# Minibinder variants against a VacJ family lipoprotein

The target is a VacJ family lipoprotein from *Paraburkholderia acidisoli*.

Target sequence: MPLLAALLLGGLSGCASVSDQQAGDPLARVNRVVFSFNENADHYVVKPVATAYTHTVPSPARTAVRNFFSNLGDIGNVANEILQLKGTAATQDIMRLAFNSTFGLGGLIDWATPAGLPKHHEDFGLTLAHYGVPMGPYLMLPLLGPSSVRDSTDFAVESLINPFSYASTVTQLSVDATRVVSKRADLMAASDLLSAAAIDRYAFVRSLYMANRKNESGDNGETDLPNYGNPQ

Starting minibinder: EKIFDDKYDSFFSLLFMTFDPGEFKGKAPIFEKEFKKEKEAGGLSDLRKKIFIALVEIYANAKDPDEAEELAEKLKKKYR

A model of the two together, with the target as the first chain:
Amino acid sequence: MPLLAALLLGGLSGCASVSDQQAGDPLARVNRVVFSFNENADHYVVKPVATAYTHTVPSPARTAVRNFFSNLGDIGNVANEILQLKGTAATQDIMRLAFNSTFGLGGLIDWATPAGLPKHHEDFGLTLAHYGVPMGPYLMLPLLGPSSVRDSTDFAVESLINPFSYASTVTQLSVDATRVVSKRADLMAASDLLSAAAIDRYAFVRSLYMANRKNESGDNGETDLPNYGNPQ
Amino acid sequence: EKIFDDKYDSFFSLLFMTFDPGEFKGKAPIFEKEFKKEKEAGGLSDLRKKIFIALVEIYANAKDPDEAEELAEKLKKKYR
């Protein structure tokens, strides 16, 4: 009986360390494997492709690609602003979407920002947070990076509202690859500067993600920063 | 000796890929608080902490990613 009890207790402790569970990361062992995969995918594929993109595609074309995906993202911003009852932000992002889609050639040219229409960021994770849903366990998503159980629901919502989700599989993969390469290319100089030696790179990324998302959701009561607009 | 290590830059790039420019506005104090947790374990040097915070401020205040990248290149030349 004591040997069997020891084996069962040993098996129950295998999912995550106590410190990882206290950090909100009960799936840390799986998340670390995914993190390693993401680092290798960036090192061997995404970074080299993004490097080639910056050297072969001139800056105006790269700006057009960036503006296109920013405009596409305004669909999700509007949807979530409406769900959060943020009327002013929703109106401004509707005007951005309409203006850039028509006079900006489908979003390639950003006319809205010079016209004084601020861009907002909203996603379904922040919508759920607005209605009191806690973040839940930390998740590292393959190729998508840090997230959480709550925040990962945005990918399902985005698949419903993204017009390219209704296109052919080849079109969807081509669009997604272009988005990743374009976004990675915007970070080339910054990534060269970030030769930081953290003892545990995974835990470092997790801490920054959680701190940032708590701040974005207004659930940052332990921070010293002013918390404007938090009704609680 | 070597400030830039290709192996480690991939991990910070993944962090920045989850954030748009402007999402870092006002975030430097939050990240500085997280860096205090690293100091006791012999983590990031004071220089690397300054560089990371400078990058957060560049991306928070830049007009667009092209301006942010240009300013980051100037910072890179300063510490290369």

All structures and binding outcomes here are computed predictions, not experimental measurements.

## The N-terminal loop and its neighbours

F4I/G42D/P65V leaves computed binding essentially unchanged, so the starting sequence remains the working design. Binder Ile4 keeps the phenylalanine's contact with target Leu193 but loses Asp192 and a backbone hydrogen bond to Ser195. Binder positions 42 and 65 keep their partners.

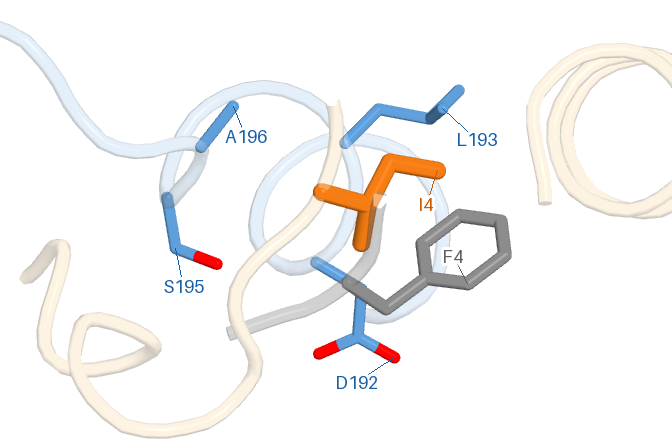
F4I near target Asp192, Leu193 and Ser195, with the old side chain gray, the new one orange and target residues blue. Throughout, dashed lines are the polar contacts of just the one model drawn; some don't hold up in repeat predictions, and the text doesn't count them.

Y8P/D9S/S10L/D20E is predicted to boost binding and becomes the working design. Binder Leu10 trades serine's hydrogen bond to target Asp42 for a largely hydrophobic site among Leu194, Arg201, Phe204 and Val205. Binder Ser9 removes a negative charge near target Asp192, while Pro8 moves from target Arg201 to Glu39 and His43. Burial and reduced repulsion may together outweigh the salt bridges lost at binder positions 9 and 20.

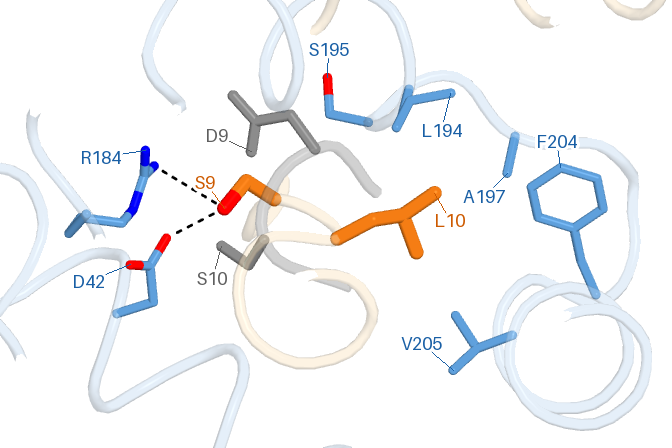
S10L and D9S near target Asp42, Leu194 and Phe204, with the old binder laid onto the new pose.

With K7A/E34P/E73Q, computed binding goes down, and the variant is dropped. Binder Pro34 still touches target Ser207 and Ala211 but lacks glutamate's hydrogen bond to Ser207, and proline may also strain the second helix. The other replacements change little at the interface.

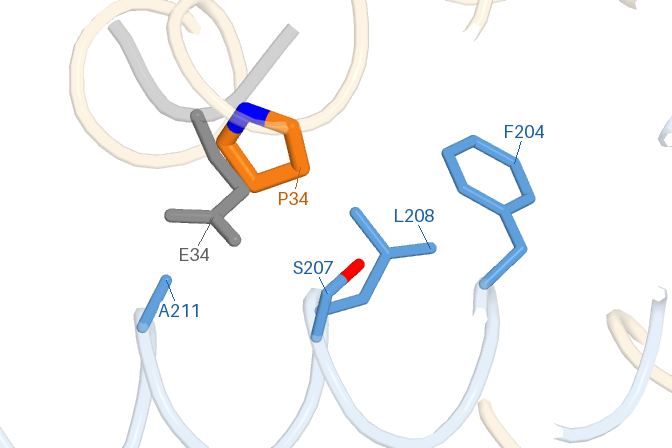
E34P beside target Ser207 and Ala211.

## The first helix and surrounding contacts

F16S/T18N brings a predicted gain and is carried forward. Binder Phe16 lay against target Leu144 and Gly145, whereas serine hydrogen-bonds to the backbone of Pro146. Binder Asn18, replacing a threonine that only grazed target Lys183, meets His121 and hydrogen-bonds to Glu216. Polar groups seem to suit this edge, though the binder also repositions.

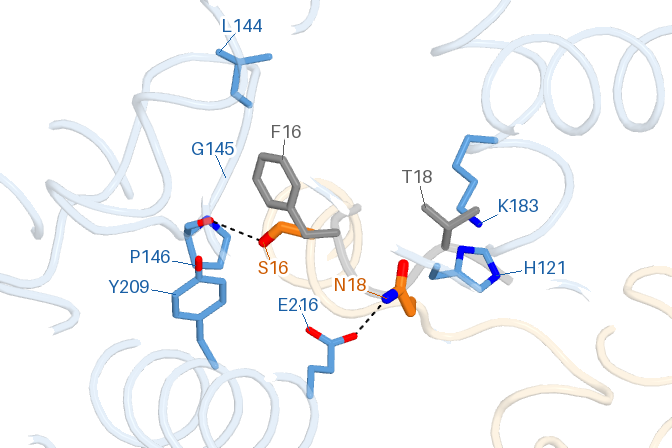
F16S and T18N near target His121, Pro146 and Glu216.

I30T/I51V underperforms in silico and is set aside. Binder Thr30 stays against target Ala211 and now hydrogen-bonds to Asn215, while binder Val51 still reaches target Leu193. Both side chains shrink, and the new bond perhaps cannot repay the lost hydrophobic surface.

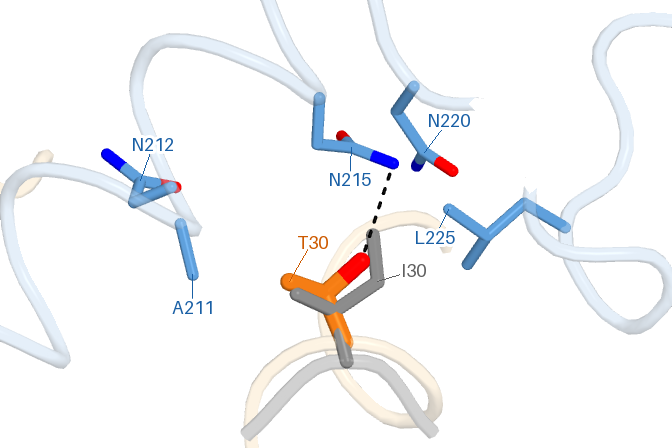
I30T beside target Ala211 and Asn215.

F12G/K39I/E69M/E73D gives a predicted loss and is not kept. Binder Phe12 filled a site formed by target Asn38, Ala41, Asp42, Val46 and Leu143, which glycine vacates. Binder Glu69 hydrogen-bonded to the target backbone at Met188, Ala189 and Ala190, as a carboxylate can at the start of a helix; methionine merely touches Met188. Binder Asp73 also loses target Ala189, and the binder sits differently, so blame cannot be assigned singly.

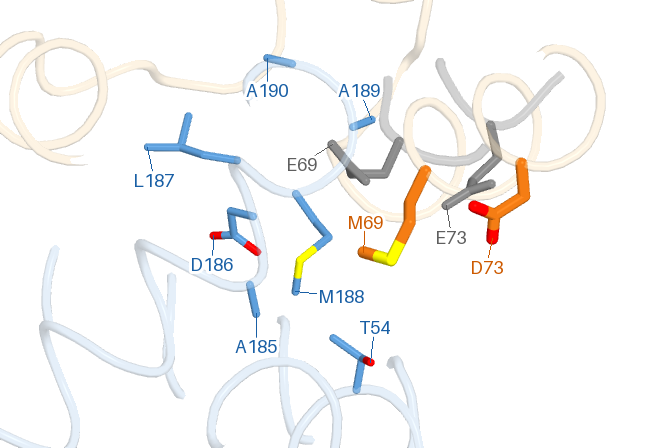
E69M and E73D near target Met188, Ala189 and Ala190.

For S13Y/L14N/Y59R, computed binding falls sharply, and the working design stands. Binder Ser13 sat against target Val205, and binder Leu14 against target Leu187, Ser191 and Leu194; neither replacement holds a stable contact in the altered pose. Binder Arg59 only brushes target Leu187, where tyrosine also covered Ala190. Crowding at 13 and polar groups facing a hydrophobic surface are plausible causes.

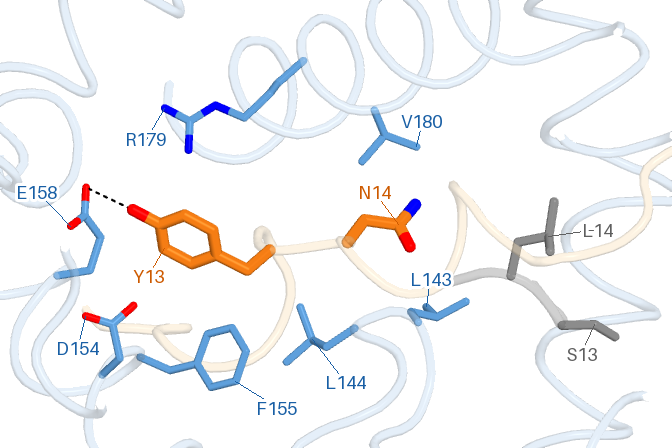
S13Y and L14N with target Leu143, Leu144 and Val180, the old binder laid onto the new pose.

## The second helix and adjoining loops

S13A/F31L/F52Q outperforms in silico and becomes the working design. Binder Ala13 keeps target Val205, while binder Leu31 retreats from target Leu208 and Asn212, which binder Phe19 now takes up. Binder Gln52 exchanges aromatic contact with target Leu194, Ala197 and Phe204 for a hydrogen bond to the Ala197 backbone. Less bulk may let neighbouring side chains settle better.

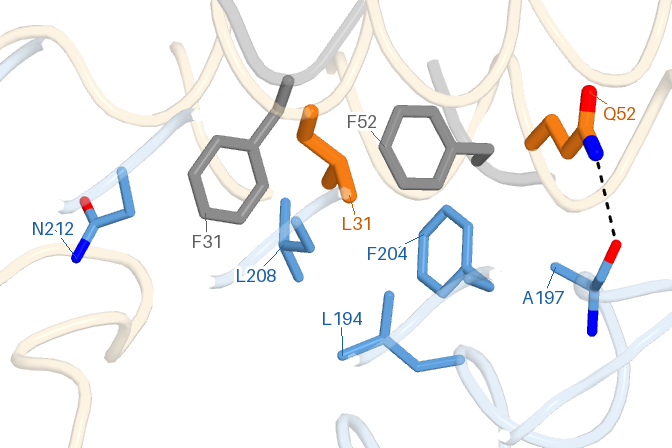
F52Q and F31L near target Ala197, Phe204 and Leu208.

L14Y/I30M is far inferior by the score and is discarded. Binder Met30 retains isoleucine's partners, target Ala211, Asn212 and Asn215. Binder Tyr14, however, keeps only target Leu194, losing Leu187 and Ser191, and the backbone hydrogen bond between binder Leu10 and target Ser191 disappears. The ring may be too large here.

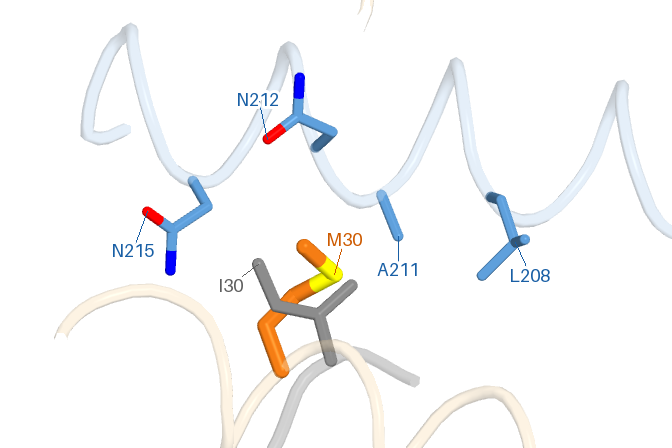
I30M beside target Ala211, Asn212 and Asn215.

S9V/K27F is predicted to diminish binding and is not adopted. Binder Ser9 hydrogen-bonded to target Asp42 and Arg184, which valine's side chain cannot do. Binder Phe27 touches target Leu208 but gives up lysine's hydrogen bond to Asn212 and salt bridge to Glu216. Both sites appear to prefer polar partners.

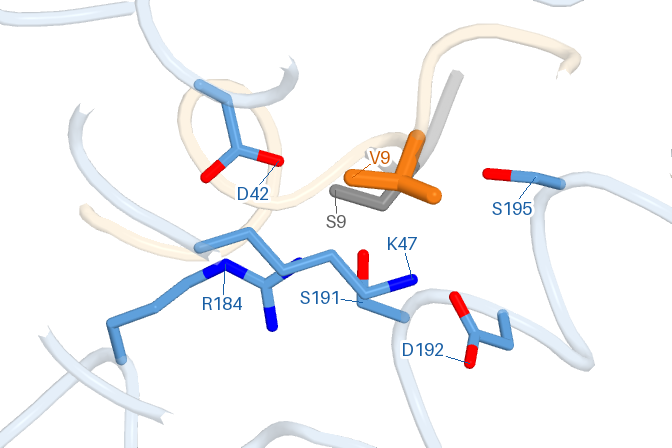
S9V near target Asp42, Arg184 and Asp192.

A large predicted loss follows S9H/K27L, which is also dropped. Binder His9 hydrogen-bonds to target Asp192 instead of Asp42 and Arg184, and binder Leu27 finds no lasting partner. As with valine at 9, binder Leu10 loses its backbone bond to target Ser191, suggesting that serine's small size matters alongside its polarity.

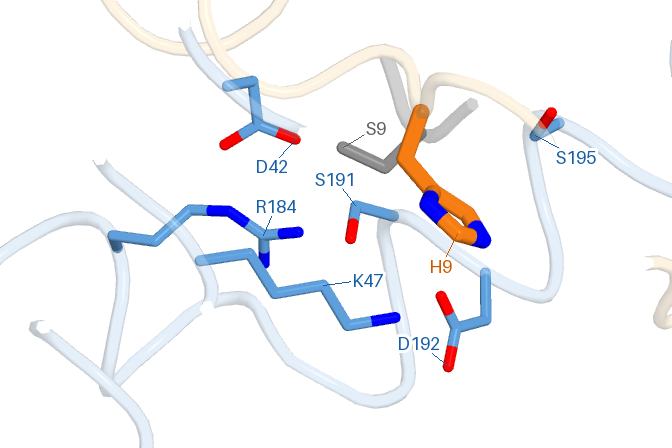
S9H near target Asp42, Lys47 and Asp192.

I3L/P8A/I30N/E32L underperforms badly in silico, leaving the working design unchanged. Binder Ala8 touches target Arg201 but loses proline's contact with Glu39 and backbone bond to Ser195, perhaps because the loop loosens. Binder Asn30 hydrogen-bonds to target Asn215 while surrendering Ala211 and Asn212. Binder Leu3 keeps target Ala196, and position 32 stays out of contact.

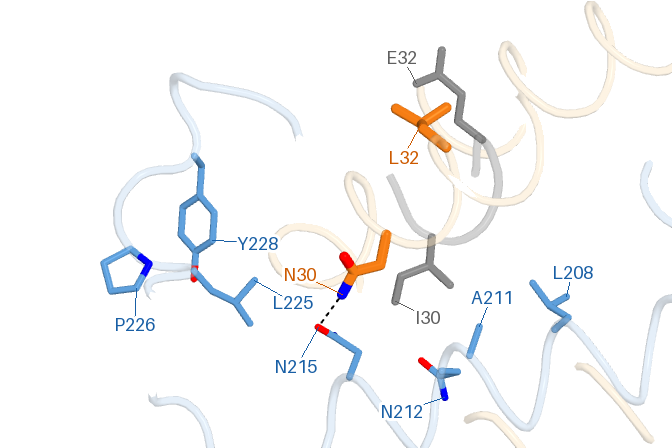
I30N and E32L, with target Ala211, Asn212 and Asn215.

E34L alone lowers computed binding and is not kept. Binder Leu34 still lies against target Phe204, Ser207 and Leu208, swapping Ala211 for Leu225, but cannot hydrogen-bond to Ser207. Proline lost that bond too, and this isolated replacement suggests it is worth more than added hydrophobicity.

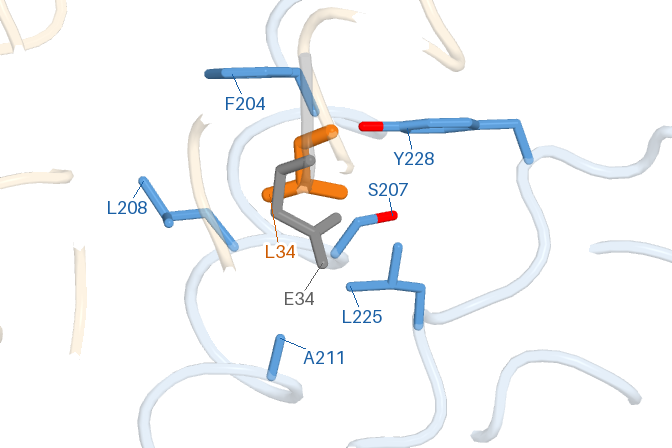
E34L among target Phe204, Ser207 and Leu208.

## The central hydrophobic patch and the third helix

F12E/A13S/F24Y/R48Q is inferior by the score and is set aside. Binder Glu12 abandons phenylalanine's site around target Ala41, Val46 and Leu143, where a carboxylate would probably be unwelcome beside Asp42. Binder Ser13 loses target Val205, and binder Tyr24 loses target His121. Binder Gln48 preserves arginine's bond to the target Ala196 backbone but lets go of Ala197.

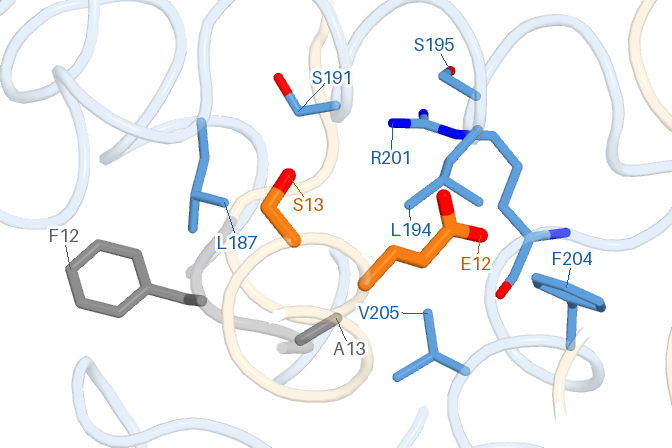
F12E and A13S near target Leu194, Phe204 and Val205, with the old binder laid onto the new pose.

Computed binding drops steeply with L10K/E38S, which is discarded. Binder Leu10 nestled among target Phe35, Leu194, Ser195, Arg201 and Val205; lysine retains only Leu194, and the binder moves. A charge likely fits poorly in this pocket. Binder Ser38 also forfeits glutamate's hydrogen bond to the target Ile199 backbone.

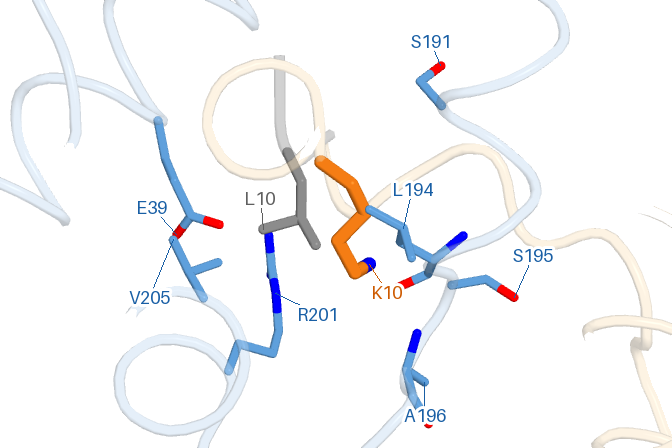
L10K near target Leu194, Arg201 and Val205.

N18S/P29F/Q52D/P65K produces a large predicted loss and is not retained. Previously, binder Asn18 touched target His121, binder Gln52 bonded to the target Ala197 backbone, and binder Pro65 met target Arg66 and Asp186; binder Pro29 had no regular partner. The variant cannot be placed reliably on the target, so contacts cannot identify the cause.

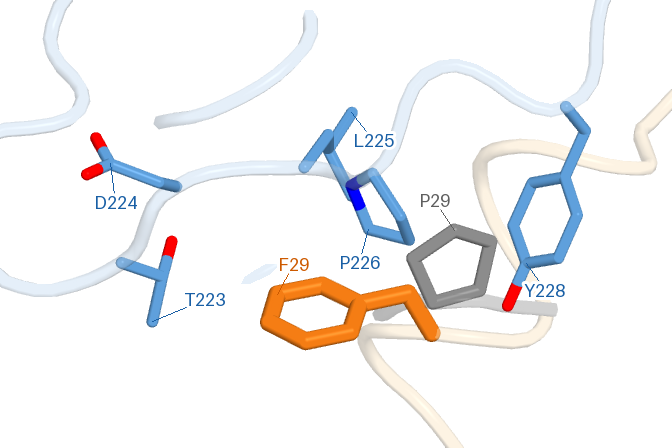
P29F with target Asp224, Leu225 and Pro226.

With I53D, computed binding goes up, and the replacement joins the working design. Neither isoleucine nor aspartate at this position in the binder's third helix makes a persistent target contact, so the interface does not explain the gain.

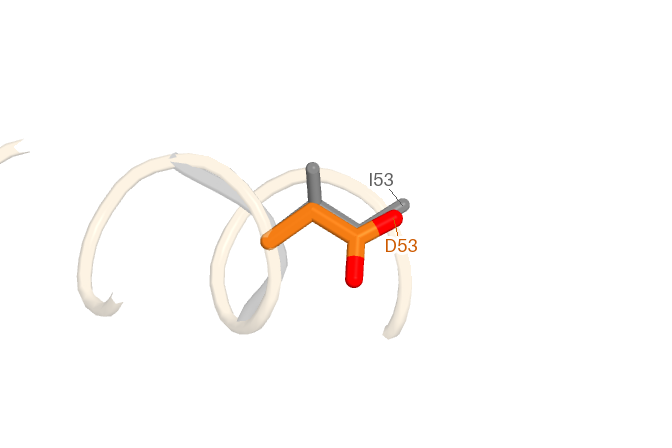
I53D, with no target residue close enough to be drawn.

F4I/K7M/R48E is predicted to diminish binding greatly and is dropped. Binder Ile4 keeps target Leu193 but loses Ala196, while binder Met7 gains target Ser195 and Ala196. Binder Glu48 loses arginine's hydrogen bond to the target Ala196 backbone. Since F4I appeared in a neutral variant earlier, and glutamine preserved that bond in a milder loss, the charge reversal is a reasonable suspect.

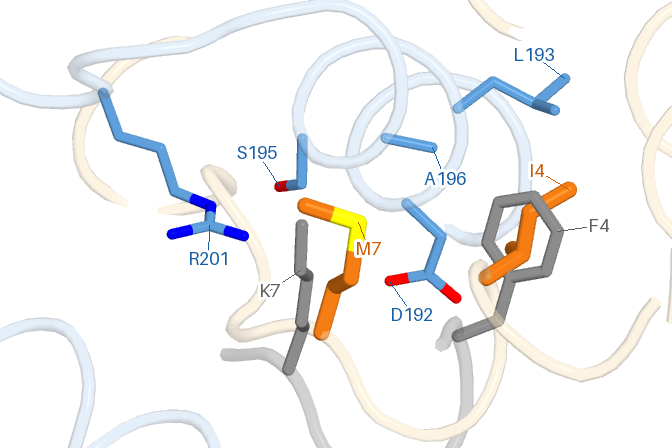
F4I and K7M near target Leu193, Ser195 and Ala196.

## The whole interface

The best design combines Y8P/D9S/S10L/D20E, F16S/T18N, S13A/F31L/F52Q and I53D. It far outperforms the start in silico, with a confidently modelled interface.

Final sequence: EKIFDDKPSLFFALLSMNFEPGEFKGKAPILEKEFKKEKEAGGLSDLRKKIQDALVEIYANAKDPDEAEELAEKLKKKYR

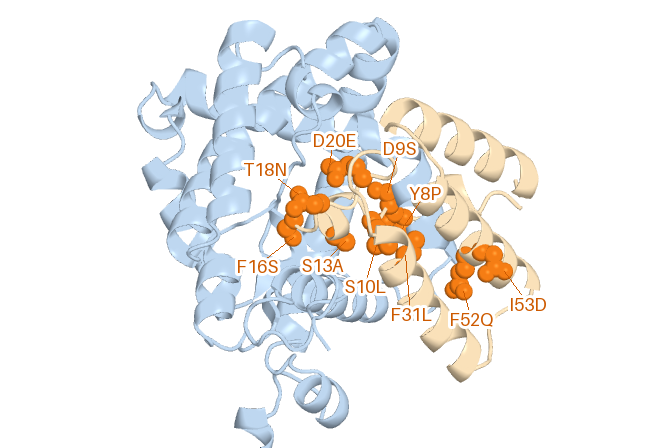
The final complex, target pale blue and binder pale orange, with side chains that differ from the start as orange spheres.

The predictions favor a closely fitted hydrophobic centre on the binder: Leu10 against target Phe35, Leu194 and Val205, Phe12 by target Val46 and Leu143, a small Ala13, and Leu14 against target Leu187 and Leu194. Pro8 and Ile30 are worth retaining alongside them.

Around that centre, they favor specific polar partners: binder Ser9 for target Asp42 and Arg184, Lys27 for target Asn212 and Glu216, and Glu34 for target Ser207. Exposed target backbone is met by binder Ser16, Glu38, Arg48, Gln52 and Glu69.

Most replacements came in groups, so individual preferences remain inferences. Still, the predictions argue against charges at binder positions 10 and 12, aromatic bulk at 13 and 14, an acid at 48, and hydrophobic replacements that erase the polar bonds at 9, 27, 34 or 69.